The target is an F5/8 type C domain-containing protein from Bacteroidota.

Target sequence: MKRGLVFYSSFLFLLIGCSDFEPFKGEKITQFAASVIAFSSQWTATAWSAQRALGPNNVSAGAGSHENAWSSLTADGQREFLVLGFAEPQTVKKIEIYENVFPGAIDTVYLRNSVTSKWITVYSKPAQANLGEAGRVFSIHLIETPYKANAIRLAINSPAVKDWNEIDAVAITGQK

Starting minibinder: MAGFKSLEEMYQAALEVAREAAEDPNRPTEGEVFVPLPNPDEPYAFTFTFDENGNLVLSTDELLKSKPETLQ

This is the structural model for those sequences.
Amino acid sequence: MKRGLVFYSSFLFLLIGCSDFEPFKGEKITQFAASVIAFSSQWTATAWSAQRALGPNNVSAGAGSHENAWSSLTADGQREFLVLGFAEPQTVKKIEIYENVFPGAIDTVYLRNSVTSKWITVYSKPAQANLGEAGRVFSIHLIETPYKANAIRLAINSPAVKDWNEIDAVAITGQK
Amino acid sequence: MAGFKSLEEMYQAALEVAREAAEDPNRPTEGEVFVPLPNPDEPYAFTFTFDENGNLVLSTDELLKSKPETLQ
């Protein structure tokens, strides 16, 4: 177990002699999704396409429905999913999902371990049907993952939330 | 980082994350800290809220999910 650097660990390590080390000095990096791996449906191949969930958020808060966000083919017809990739693997301590209109349909979020390719559930709660129309930044806070992730999967209970839910951007924050 | 040795260790780690979440401008007044587990079927989570004095409180409701029956 490596302890000299950060630790604060209470372990064997009551390391009084480490007073010169900061417990944590890693550089926090935020990445927006950079590629589309898969999706269940999209409104069109251009407007409201899965591609529109990539990159920094570009739909103003309060703008409502906008063609620069991803939307499924049907508003409430089926469960939907979106799978996005990140340019560089990193650990994750926060996920931000920019839902520009009718938020709350996402009920499960997975990260893909970049080494093993396994999908790990990092959020699982029933969809929230009562959030209303106004967009939000859906923040998921994690104990920092012990693995670097290179992809995210969003599972979306579209039937549970009235009208089209839209996703403008997805970001992860952690350390490379 | 390897897994946690006990629920108490997880609680303390979640509390640190909840403190960071409390400073997030996008935080709700209540939220959750998720623990990525080796078993991906259902994550373990701690719920945080703020009491009437503004102090962070980490709920024990999600600690009950560590019981075998609550994961089913």

All structures and effects described here are computed predictions, not measurements, and real binding may differ.

Binder residue N26 rests against target V137, and E32 forms a salt bridge with target K125. How does binding shift with N to D at position 26 and E to N at position 32? It is predicted to shift downward. No reliable pose emerges, but losing the charge pair with K125 may contribute.

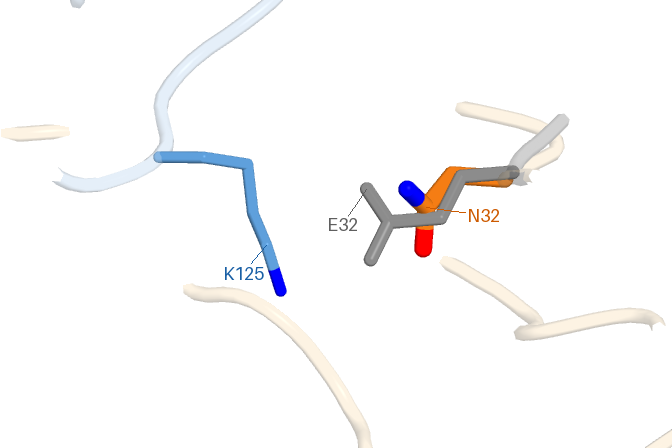
E to N at position 32 beside target K125, with the old side chain gray, the new one orange and the target blue. Here and below, any dashes link polar atoms that lie close in one sampled model; the description keeps to bonds found in a majority of the models.

Binder V17 sits against target H141, L142 and I143, while P43 grazes target T121. Assume V to L at position 17 and P to W at position 43 are introduced. Is binding predicted to drop? Yes, sharply. The binder cannot be placed with confidence, perhaps because the added bulk fits poorly.

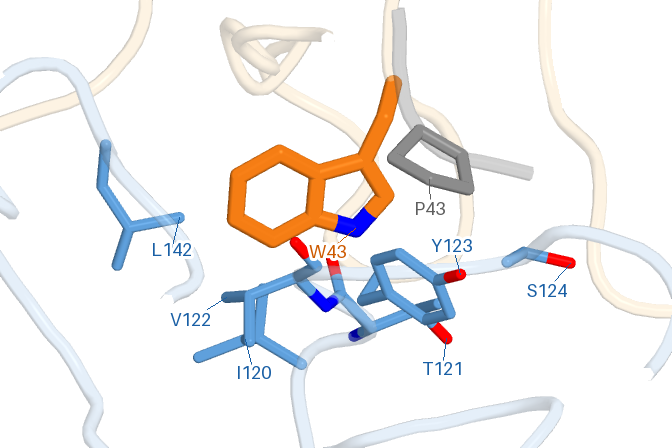
P to W at position 43, near target T121 and V122.

Binder F4 touches target I143. Does F to M at position 4, with E to F at the salt-bridging position 32, disrupt association? Yes, predicted association weakens. In a shifted pose, M4 has no lasting contact and F32 lies against target V122 and Y123. That nonpolar contact apparently cannot repay what is lost.

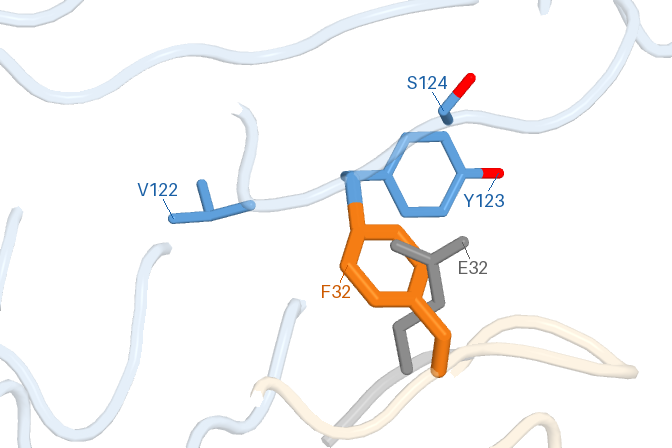
E to F at position 32, with target V122, Y123 and S124.

Along the strand from E32, binder F34 covers target V122 and Y123. Are E to W at position 32 and F to L at position 34 tolerated without loss of affinity? No, predicted affinity falls. The binder moves, and W32 meets target Y123 and K125 and hydrogen-bonds to the V122 backbone, while L34 keeps only V122. The missing salt bridge and the smaller side chain at 34 could both matter.

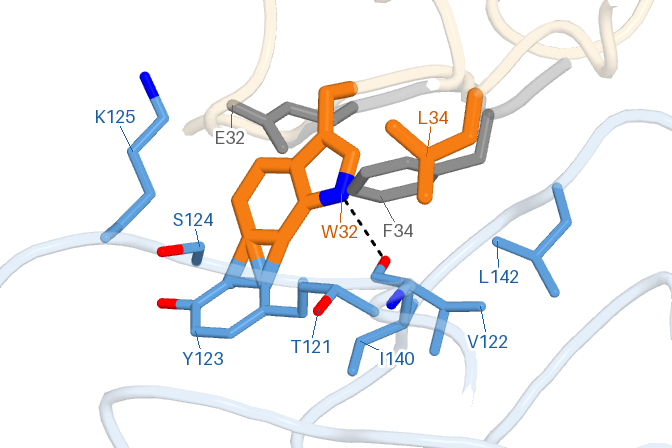
E to W at position 32 and F to L at position 34, near target V122, Y123 and K125.

Two binder loop residues, F4 and P40, lean on target I143 and I120, respectively. Which way, if any, does binding move with F to W at position 4 and P to H at position 40? Predicted binding moves far downward, leaving no dependable pose. These isoleucines may be poor partners for a larger or more polar ring.

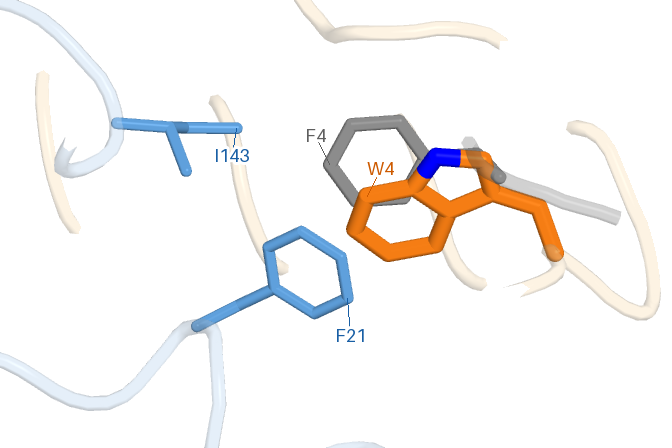
F to W at position 4, with target F21 and I143.

On the binder's first helix, A13 touches target I143 and A21 touches target H141. Suppose we introduce A to I at position 13 and A to Q at position 21. Is binding expected to drop? Yes, it is. The pose is uncertain, though this helix face may have little room for longer side chains.

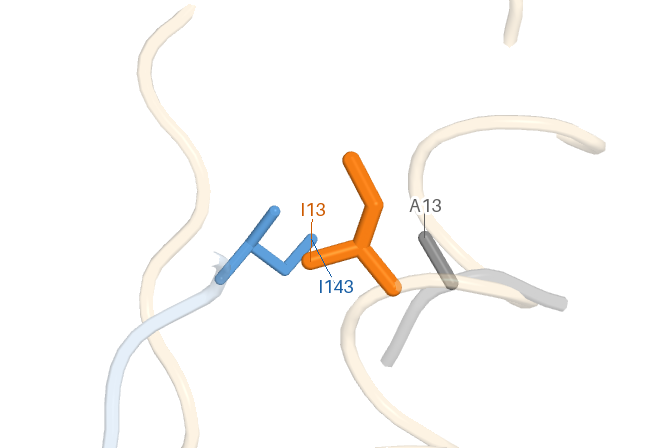
A to I at position 13, beside target I143.

Binder D24 pairs with target K94 and hydrogen-bonds to H141, close to the target's like-charged E96. Binder E62 only brushes target K125. Do D to Q at position 24 and E to W at position 62 disrupt association? Yes, the predicted disruption is severe. With no trustworthy pose, losing negative charge near two target lysines is only a possible explanation.

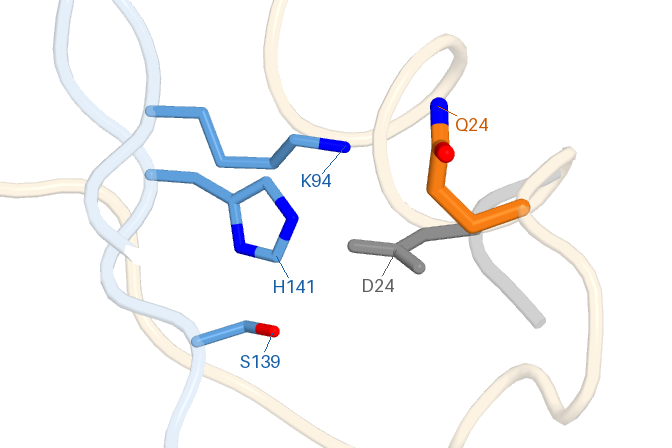
D to Q at position 24, with target K94, S139 and H141.

Binder P40 contacts target I120, whereas E69 has no regular partner. Can the binder take P to E at position 40 and E to D at position 69 without losing affinity? No, modelled affinity falls steeply, and the pose is unresolved. A charge beside nonpolar I120 may be unwelcome, or the loop may need proline's stiffness.

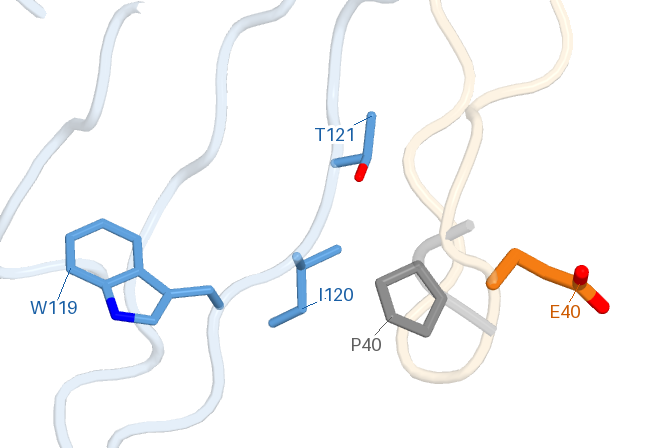
P to E at position 40, near target W119, I120 and T121.

Binder L37 makes no consistent target contact, and E62 is just within reach of target K125. How does binding respond to L to F at position 37 and E to N at position 62? It shifts far downward in the prediction, with no convincing pose. The sparse original contacts do not explain this.

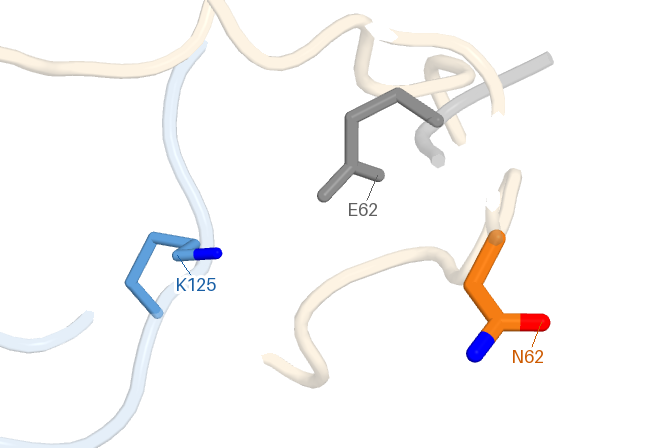
E to N at position 62, beside target K125.

Now assume F to L at position 34, which touches target V122 and Y123, and E to I at position 62, near target K125. Is binding predicted to drop? Yes, so the starting design remains the current lead. In an altered pose, L34 reaches target T121, V122 and Y123, while I62 finds no steady partner. Leucine may be an imperfect substitute for the aromatic ring, although neither edit is tested alone.

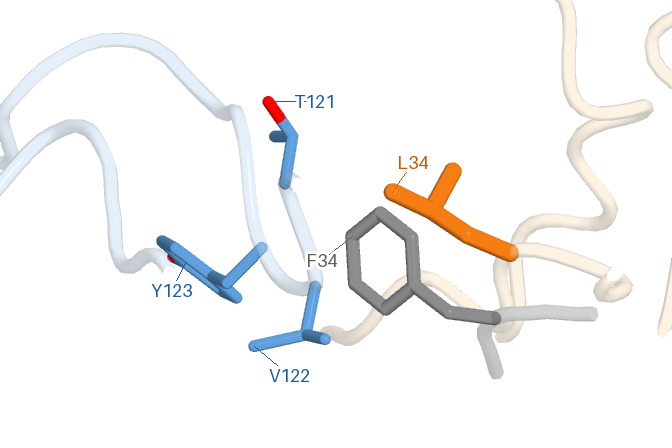
F to L at position 34, with target T121, V122 and Y123.

Neither S66 nor T70, in the binder's tail, holds on to the target. Do S to G at position 66 and T to D at position 70 disrupt association? No, predicted association improves, and this variant becomes the current lead. The pose adjusts, and the G66 backbone hydrogen-bonds to target T121. D70 forms a salt bridge with target R79, packs against and hydrogen-bonds to target Y110, and makes a backbone hydrogen bond with target R153. An acid plausibly suits this arginine-bearing patch, and glycine may help the tail bend toward it.

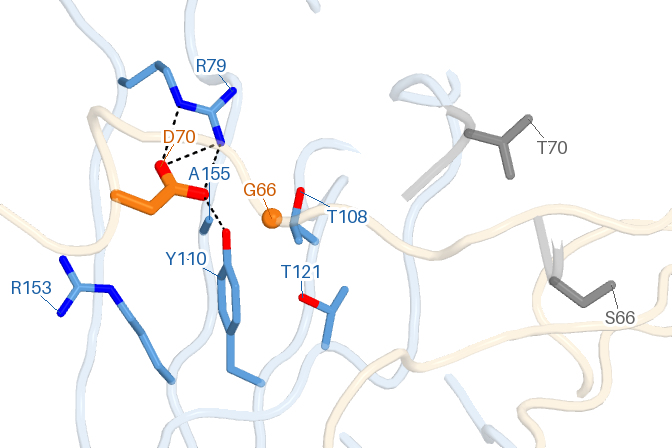
S to G at position 66 and T to D at position 70, with target R79, Y110, T121 and R153.

In the current lead, P40 lies against target Y147 and D41 forms a salt bridge with target K118. Are P to E at position 40 and D to N at position 41 tolerated? No, much predicted affinity is lost. The binder repositions, leaving E40 without a stable contact and N41 skimming target W119 and T121. Giving up both proline packing and a charge pair may be too costly.

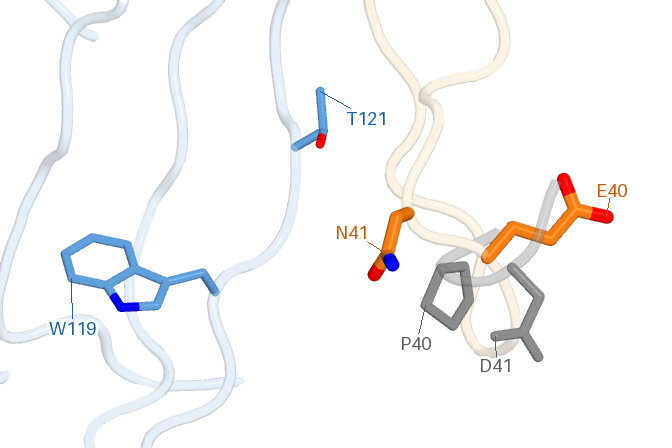
P to E at position 40 and D to N at position 41, near target W119 and T121.

Binder P43 touches target I120 in the current lead, where D41 still pairs with target K118. How does binding shift with D to N at position 41 and P to V at position 43? It is predicted to shift upward, and both edits join the current lead. V43 settles on target T121 and V122, while N41 only grazes T121. In the new pose, binder E20 and D24 regain salt bridges to target K93 and K94. Valine suits strands better than proline does, which may help offset the lost K118 pairing.

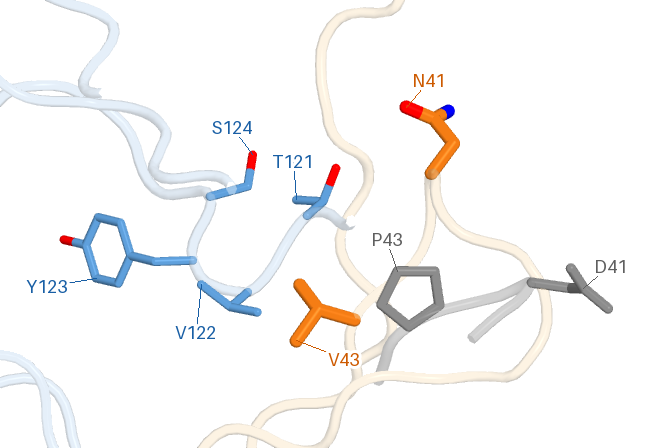
D to N at position 41 and P to V at position 43, near target T121 and V122.

Binder V17 now contacts target L142 and I143, and D70 engages target R79, Y110 and R153. Given V to W at position 17 and D to F at position 70, is binding expected to drop? Yes. The pose changes, with W17 on target H141 and F70 on target Y110, W119 and R153. Salt bridges to target R79, K93 and K94 disappear, probably outweighing the aromatic packing.

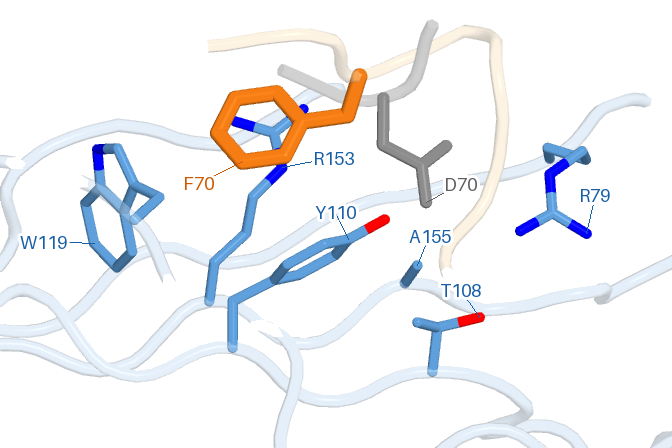
D to F at position 70, with target R79, Y110, W119 and R153.

Binder F4 rests on target I143, while P40 touches target I120 and hydrogen-bonds through its backbone to T121. Do F to Q at position 4 and P to L at position 40 disrupt association? Yes, modelled association weakens greatly. L40 keeps a backbone bond to T121 but packs against target K118, Q4 has no steady contact, and binder D24 loses its salt bridge. Leaving both target isoleucines may account for some of the decline.

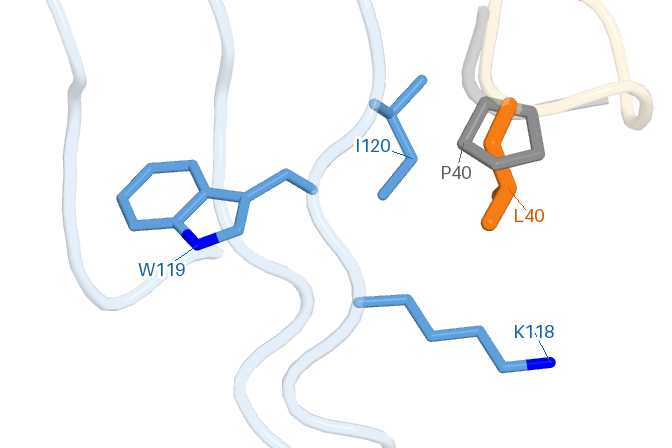
P to L at position 40, with target K118, W119 and I120.

The best design carries S to G at position 66, T to D at position 70, D to N at position 41 and P to V at position 43. It is predicted to bind far better than the start, with a confidently modelled interface.

Final sequence: MAGFKSLEEMYQAALEVAREAAEDPNRPTEGEVFVPLPNPNEVYAFTFTFDENGNLVLSTDELLKGKPEDLQ

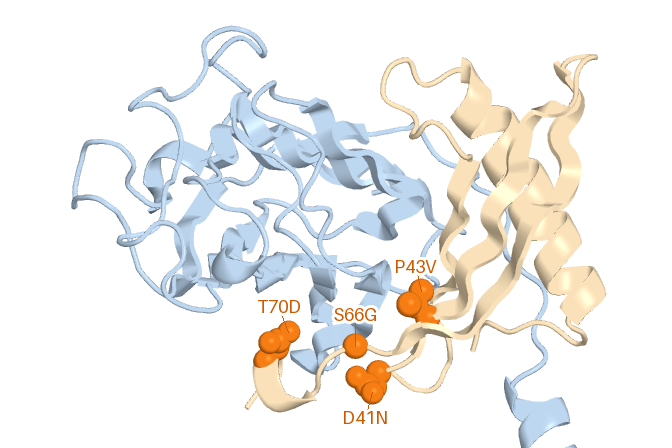
The final complex, with the target pale blue, the binder pale orange and the changed side chains as orange spheres.

The predictions favor a nonpolar center, with binder F4, V17 and V35 around target I143, and P36 and V43 on target V122. They also favor an aromatic F34, which lies against target Y123, K125 and I140 and pairs its backbone with target H141 and I143. Around this center, acids at binder positions 20, 24, 32 and 70 meet target K93, K94, K125 and R79, respectively. Proline at 40 and a flexible glycine at 66 complete the preferred pattern.

Because edits come in pairs, each single-position lesson is an inference. Still, the predictions argue against enlarging binder residues 13, 17 or 21, replacing F4 or F34, or removing the acids at 24, 32, 62 or 70. Replacing binder P40 looks especially risky, since every variant that does so shows a large predicted loss.